Designing a nanobody against SpoIIID

This site on SpoIIID, a bacterial sporulation regulator, is a mostly helical surface where aromatic rings sit beside charged and polar side chains. A binder has to cover the rings without stripping water from polar groups and leaving them unpartnered. Every structure and binding effect here is a computed prediction, not a measurement.

Target sequence: MQDYIEQRVVEIGKYILATRATVRQVARFFGVSKSTVHKDVTDRLPRINQKMAKEVKKVLEHNKAERHLRGGEATRQKFLRLRQKST

Starting nanobody: QVQLVESGGGLVQAGGSLRLSCAASGRTSILYGIGWFRQAQGKEREFVATITVIIGMKYYTNSVKGRFTISRDDATNTVYLQMNSLKPEDTAIYYCAARRPGRYSPANDQEGYDYWGQGTQVTVSS

Numbering is sequential along each chain rather than by an antibody scheme. The nanobody's CDR2 loop lies along the target's Gln7 to Tyr15 stretch, CDR1 reaches Glu11, Phe29 and Phe30, and CDR3 spans from Tyr4 to Phe30. Mutations are always in the nanobody, and the residues they contact belong to the target. Each trial is built on and compared with the best design so far, the parent.

Trial 1. Pro101Met changes a CDR3 proline that rests against the target's Phe29. My read of the prediction is a probable gain in affinity, so Met101 is carried forward. Methionine touches the same ring and finds no new partner. Its flexible side chain may fit better, or losing proline may relax the loop.

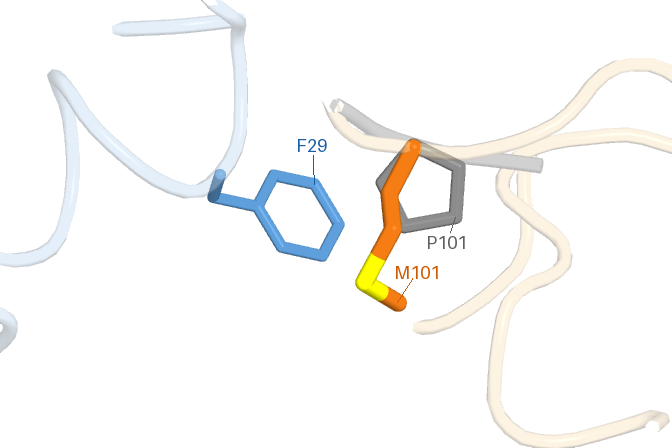
Pro101Met beside target Phe29, with the old side chain gray, the new one orange and target residues blue. In every panel, a dashed line is a polar contact in that particular model; the text follows the consensus of the predictions, so the two can differ.

Trial 2. Tyr32Val in CDR1 comes with Tyr104His in CDR3. Both tyrosines hydrogen-bond to Glu11 and contact Phe30. Tyr32 also meets Phe29, while Tyr104 lies against Tyr4 and Arg8 and bonds to the backbone of Arg8 and Phe30. The predicted interface is far worse than the parent's, with no reliable binding pose. Removing both hydroxyls from Glu11 is a plausible cause, though the two mutations can't be separated.

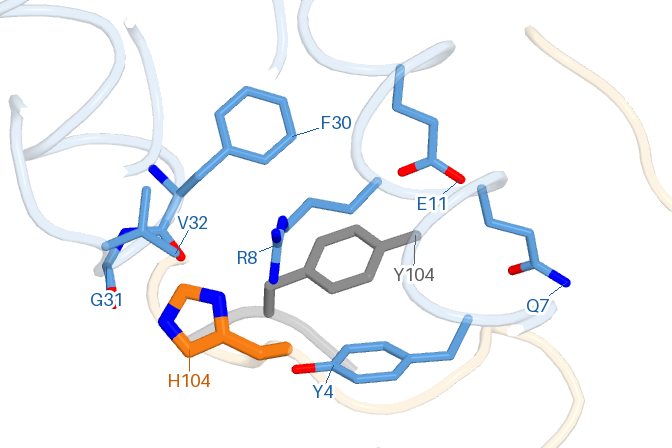
Tyr104His overlaid on the parent's pose, near target Tyr4, Arg8, Glu11 and Phe30.

Trial 3. Ile55Phe enlarges a CDR2 residue lying against Glu11, Lys14 and Tyr15, while Tyr104Gln replaces the ring between Tyr4 and Phe30. With these in place, predicted binding is much weaker, and the nanobody can't be placed with confidence. Glutamine can hydrogen-bond but lacks tyrosine's broad face, and phenylalanine may crowd the helix.

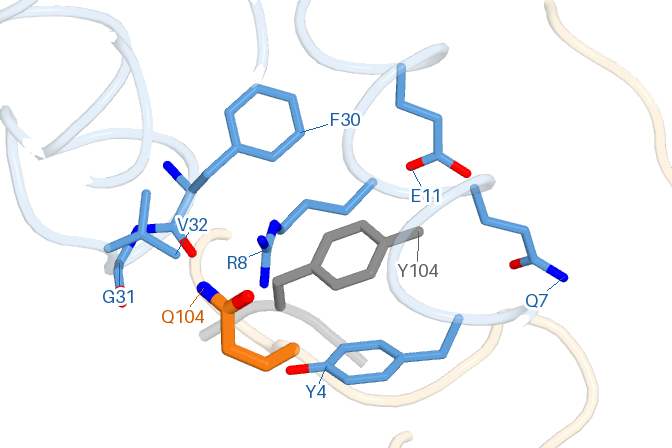
Tyr104Gln overlaid on the parent's pose, among target Tyr4, Arg8, Glu11 and Phe30.

Trial 4. Ile54Lys puts a charge in CDR2 where isoleucine now touches Tyr15 and Phe29, and Tyr104Gly deletes the side chain that reaches Glu11. The pair sharply weakens predicted binding, and no dependable pose emerges. Glycine would leave a gap and a looser loop, while lysine may be costly to bury.

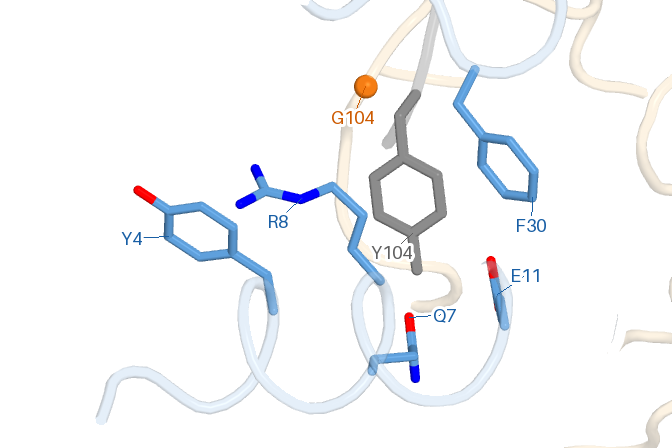
Tyr104Gly with target Tyr4, Gln7, Arg8, Glu11 and Phe30.

Trial 5. Ile55Val trims the residue against Lys14 and Tyr15, and Tyr104Arg swaps a Glu11 hydrogen-bond donor for a cation. My read is a large predicted loss in affinity, with the pose uncertain. Arginine could in principle pair with Glu11, but it would also sit beside the target's Arg8 and, like the earlier replacements, lack tyrosine's shape.

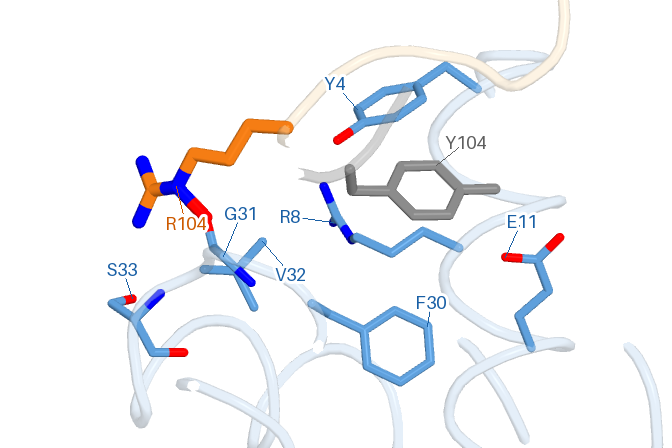
Tyr104Arg near target Tyr4, Arg8, Glu11 and Phe30.

Trial 6. Ile54Leu shifts the branch point of the side chain on Tyr15 and Phe29. Ala107Leu enlarges a CDR3 residue whose backbone bonds to Gln7. The modelled interface is far worse than the parent's, and no pose is trustworthy. The first swap looks conservative, so I suspect the bulk at 107, but either could be responsible.

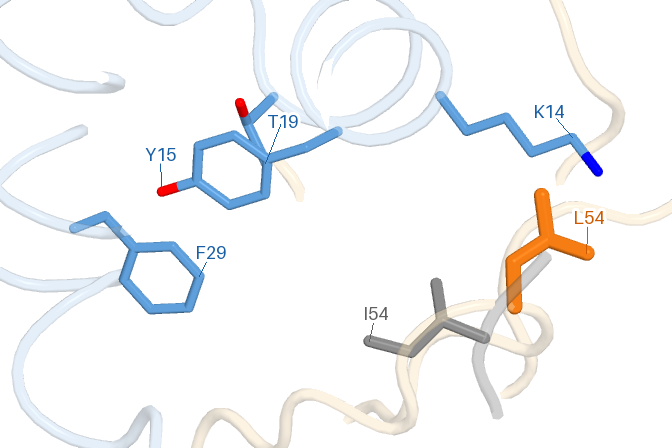
Ile54Leu with target Lys14, Tyr15, Thr19 and Phe29.

Trial 7. Met57Phe replaces a CDR2 methionine that lies across Val10, Glu11 and Lys14. With this single mutation, binding is expected to be much weaker, and the complex has no well-defined arrangement. Methionine can bend along a helix surface, whereas a rigid ring probably can't fit the same space.

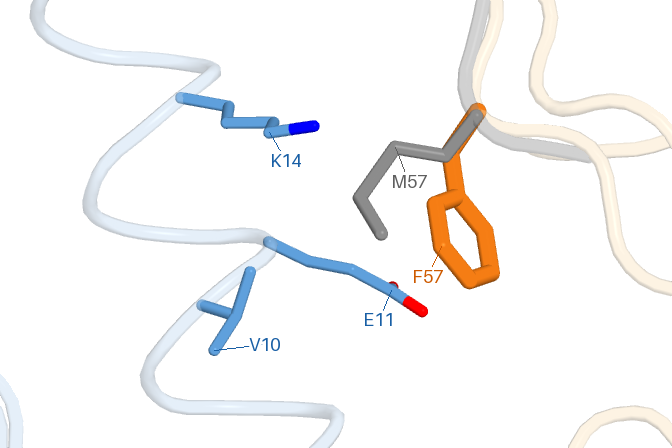
Met57Phe overlaid on the parent's pose, against target Val10, Glu11 and Lys14.

Trial 8. Thr52Asn alters a CDR2 residue that grazes Glu11, and Arg103Tyr alters a CDR3 residue at the fringe of Phe30 and Gly31. Together they greatly weaken predicted binding. Asn52 still only grazes Glu11, and Tyr103 adds just a faint touch on Phe29. These contacts don't explain the drop.

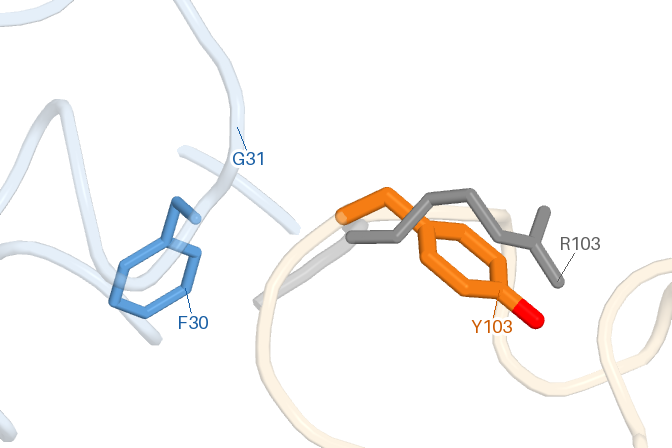
Arg103Tyr near target Phe30 and Gly31, with the parent overlaid on the new pose.

Trial 9. Ile34Val shortens a CDR1 residue with no consistent target contact, and Pro106Leu replaces a CDR3 proline on Tyr4. I read this as a probable gain in predicted affinity, and both mutations join the parent. Val34 stays out of the interface and Leu106 keeps the Tyr4 contact. The nanobody's Tyr104 gains a hydrogen bond to the Gln7 backbone, and its Ser105 backbone bonds to Gln7, while Met57 loses touch with Glu11. Removing proline may let CDR3 settle closer, though Val34 could contribute from within the fold.

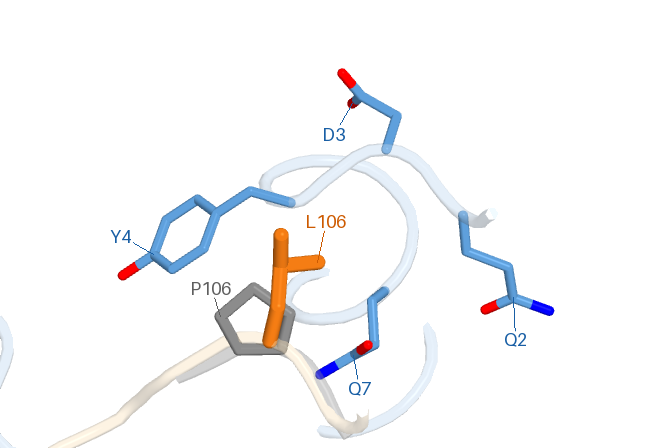
Pro106Leu with target Gln2, Asp3, Tyr4 and Gln7.

Trial 10. Tyr104Asp alone replaces the ring that now contacts Tyr4, Gln7, Arg8, Glu11 and Phe30. The computed interface is far worse than the parent's, without a credible pose. Aspartate gives up the aromatic surface and brings a negative charge toward Glu11. Since nothing else changes, this supports the idea that losing Tyr104 also hurts the earlier pairs.

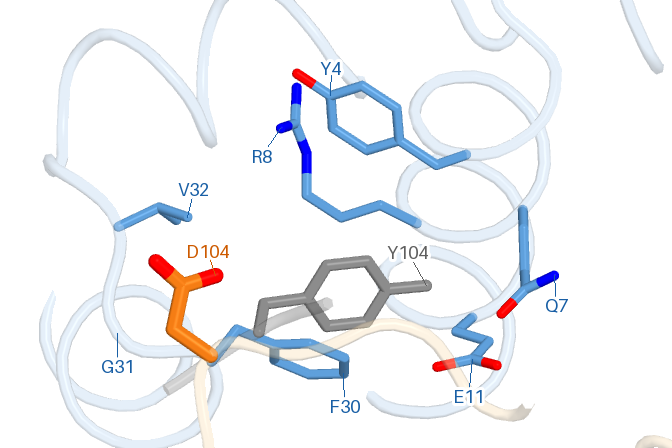
Tyr104Asp among target Tyr4, Gln7, Arg8, Glu11 and Phe30.

Trial 11. Arg99Ala removes a CDR3 arginine that skims Gln7 and Glu11, while Ser105Tyr enlarges a residue whose backbone bonds to Gln7. With both in place, modelled binding is much weaker and the nanobody's position is unresolved. Arginine may offer useful charge near Glu11, or tyrosine may not fit the loop.

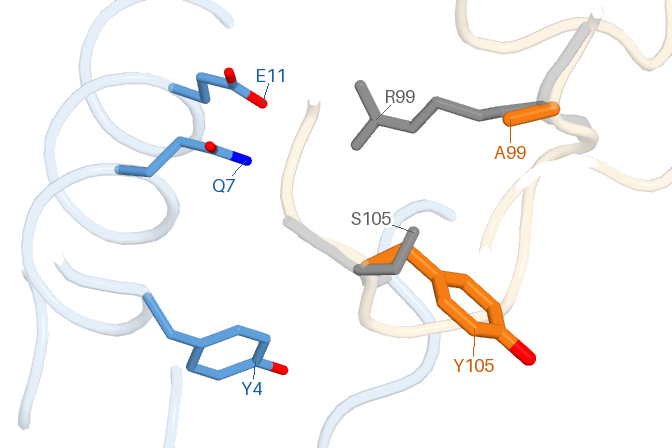
Ser105Tyr and Arg99Ala overlaid on the parent's pose, near target Tyr4, Gln7 and Glu11.

Trial 12. Tyr32Phe keeps the ring that meets Phe29 and Phe30 but drops the hydroxyl bonded to Glu11. Leu106Thr puts a smaller, more polar residue where leucine covers Tyr4. The combination weakens predicted binding severely and yields no convincing pose. A lost hydrogen bond and poorer hydrophobic cover are both reasonable suspects.

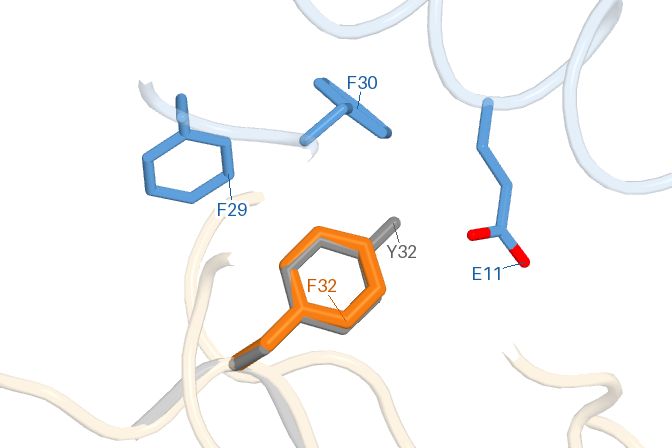
Tyr32Phe overlaid on the parent's pose, with target Glu11, Phe29 and Phe30.

Trial 13. Arg103Tyr, at the edge of Phe30, now comes with Leu106Tyr, at the Tyr4 contact. My read is that predicted affinity falls a long way. Tyr103 remains peripheral and Tyr106 spreads over Asp3, Tyr4 and Gln7, but the nanobody's Tyr104 and Ser105 lose contacts with Gln7. The larger ring may displace the loop. Arg103Tyr is shared with trial 8, however, so losing that arginine may matter too.

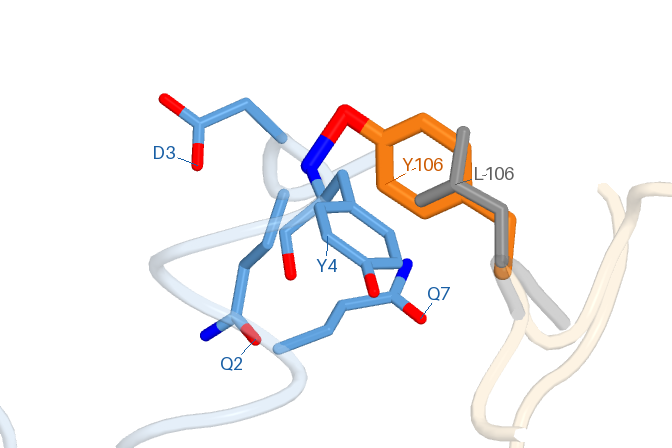
Leu106Tyr with target Gln2, Asp3, Tyr4 and Gln7.

Trial 14. Gly33Ala adds a methyl group at a CDR1 position with no regular target contact, and Arg99Gln neutralizes the arginine near Gln7 and Glu11. The predicted interface is far poorer than the parent's, and the placement is unreliable. Both Arg99 replacements therefore accompany large losses, hinting at an electrostatic or loop-supporting role, although neither is tested alone.

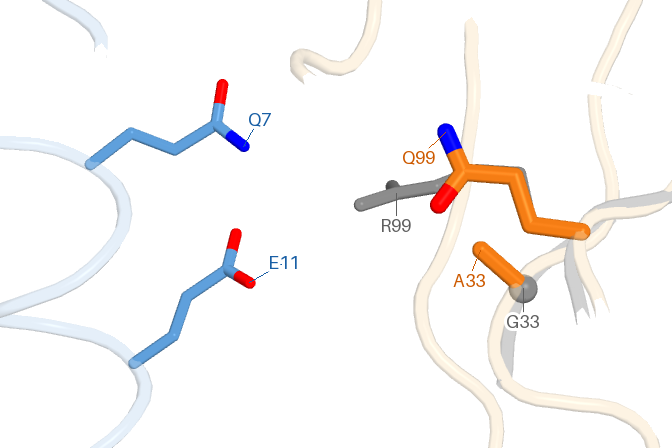
Arg99Gln and Gly33Ala overlaid on the parent's pose, near target Gln7 and Glu11.

Trial 15. Gly102Tyr adds a ring to a CDR3 residue that makes a backbone-to-backbone hydrogen bond with Phe29. With it in place, predicted binding is weaker than the parent's. The bond survives and Tyr102 adds contact with Arg28 and Phe29, so the contacts don't account for the loss. The loop may prefer backbone angles that come easily only to glycine.

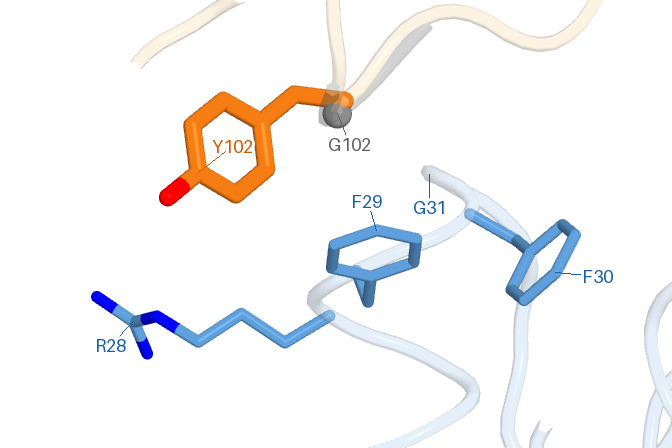
Gly102Tyr beside target Arg28, Phe29, Phe30 and Gly31.

Trial 16. Ile54His makes the residue on Tyr15 and Phe29 more polar, and Ala107Gln lengthens the one whose backbone bonds to Gln7. The pair greatly weakens computed binding. Gln107 keeps that bond and leans on Gln7, but His54 loses Tyr15. The nanobody's Ile55 lets go of Glu11 and Tyr59 stops resting on Gln7, although Met57 regains Glu11. This suggests that CDR2 sits less well on the helix.

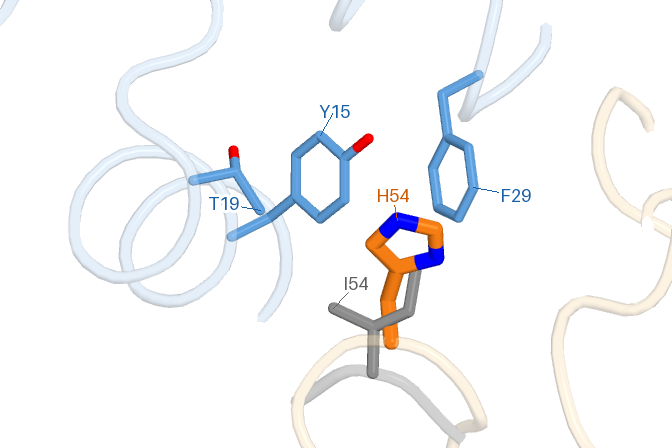
Ile54His with target Tyr15, Thr19 and Phe29.

Trial 17. Thr52Arg lengthens the residue grazing Glu11, and Met101Arg replaces the methionine on Phe29. My read of the prediction is a probable gain in affinity, so both are kept. Arg52 lies against Glu11 and forms a salt bridge with it, Arg101 keeps the Phe29 contact, and Met57 returns to Glu11. The two Gln7 hydrogen bonds gained in trial 9 disappear, so they seem dispensable. The salt bridge is the likeliest benefit, though Arg101 may also help, since arginine can stack on aromatic rings.

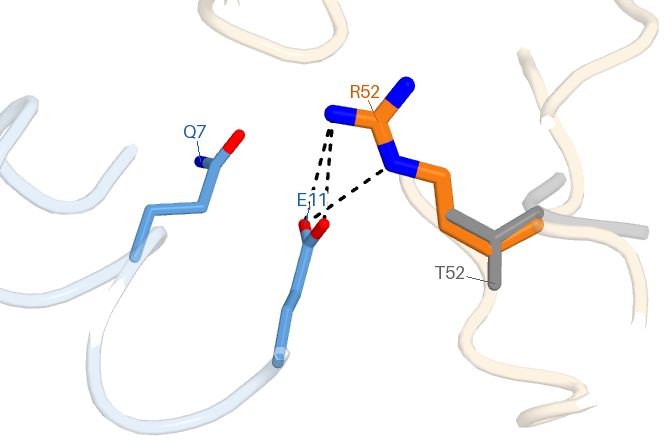
Thr52Arg with target Gln7 and Glu11.

The best design overall is that of trial 17, which carries Ile34Val, Thr52Arg, Pro101Arg and Pro106Leu. It has a confidently modelled interface and is predicted to bind far better than the starting nanobody.

Final sequence: QVQLVESGGGLVQAGGSLRLSCAASGRTSILYGVGWFRQAQGKEREFVATIRVIIGMKYYTNSVKGRFTISRDDATNTVYLQMNSLKPEDTAIYYCAARRRGRYSLANDQEGYDYWGQGTQVTVSS

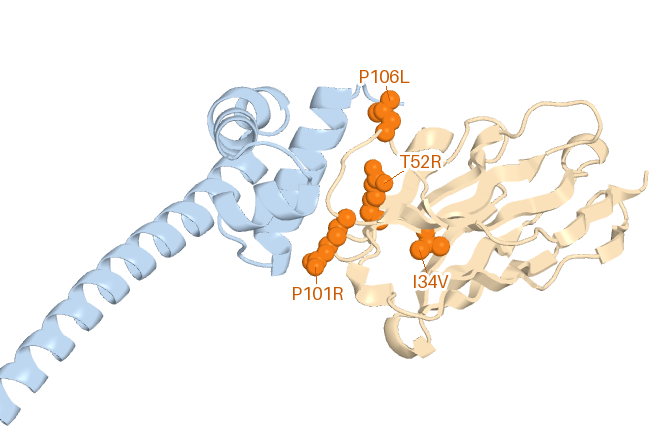
The final complex, with the target pale blue, the nanobody pale orange and side chains that differ from the start as orange spheres.

The predictions favor surrounding the target's Glu11 with donors: the nanobody's Tyr32, Tyr59 and Tyr104, plus Arg52 for a salt bridge. Tyr104 has the clearest support as an anchor, combining a ring between the target's Tyr4 and Phe30 with several hydrogen bonds. Around that center, they favor aliphatic or flexible side chains, with Ile54, Ile55 and Met57 along the helix and Leu106 on the target's Tyr4. Position 101 suits a long side chain over the target's Phe29, and position 102 does better as glycine than as tyrosine.

They argue against replacing the nanobody's Tyr104 or adding rings at 57 and 102. Less certainly, because the mutations come in pairs, they disfavor losing the Tyr32 hydroxyl, removing Arg99 or Arg103, changing Ile54, and adding bulk at 105 or 107. Extra contact alone does not guarantee better predicted binding on this surface.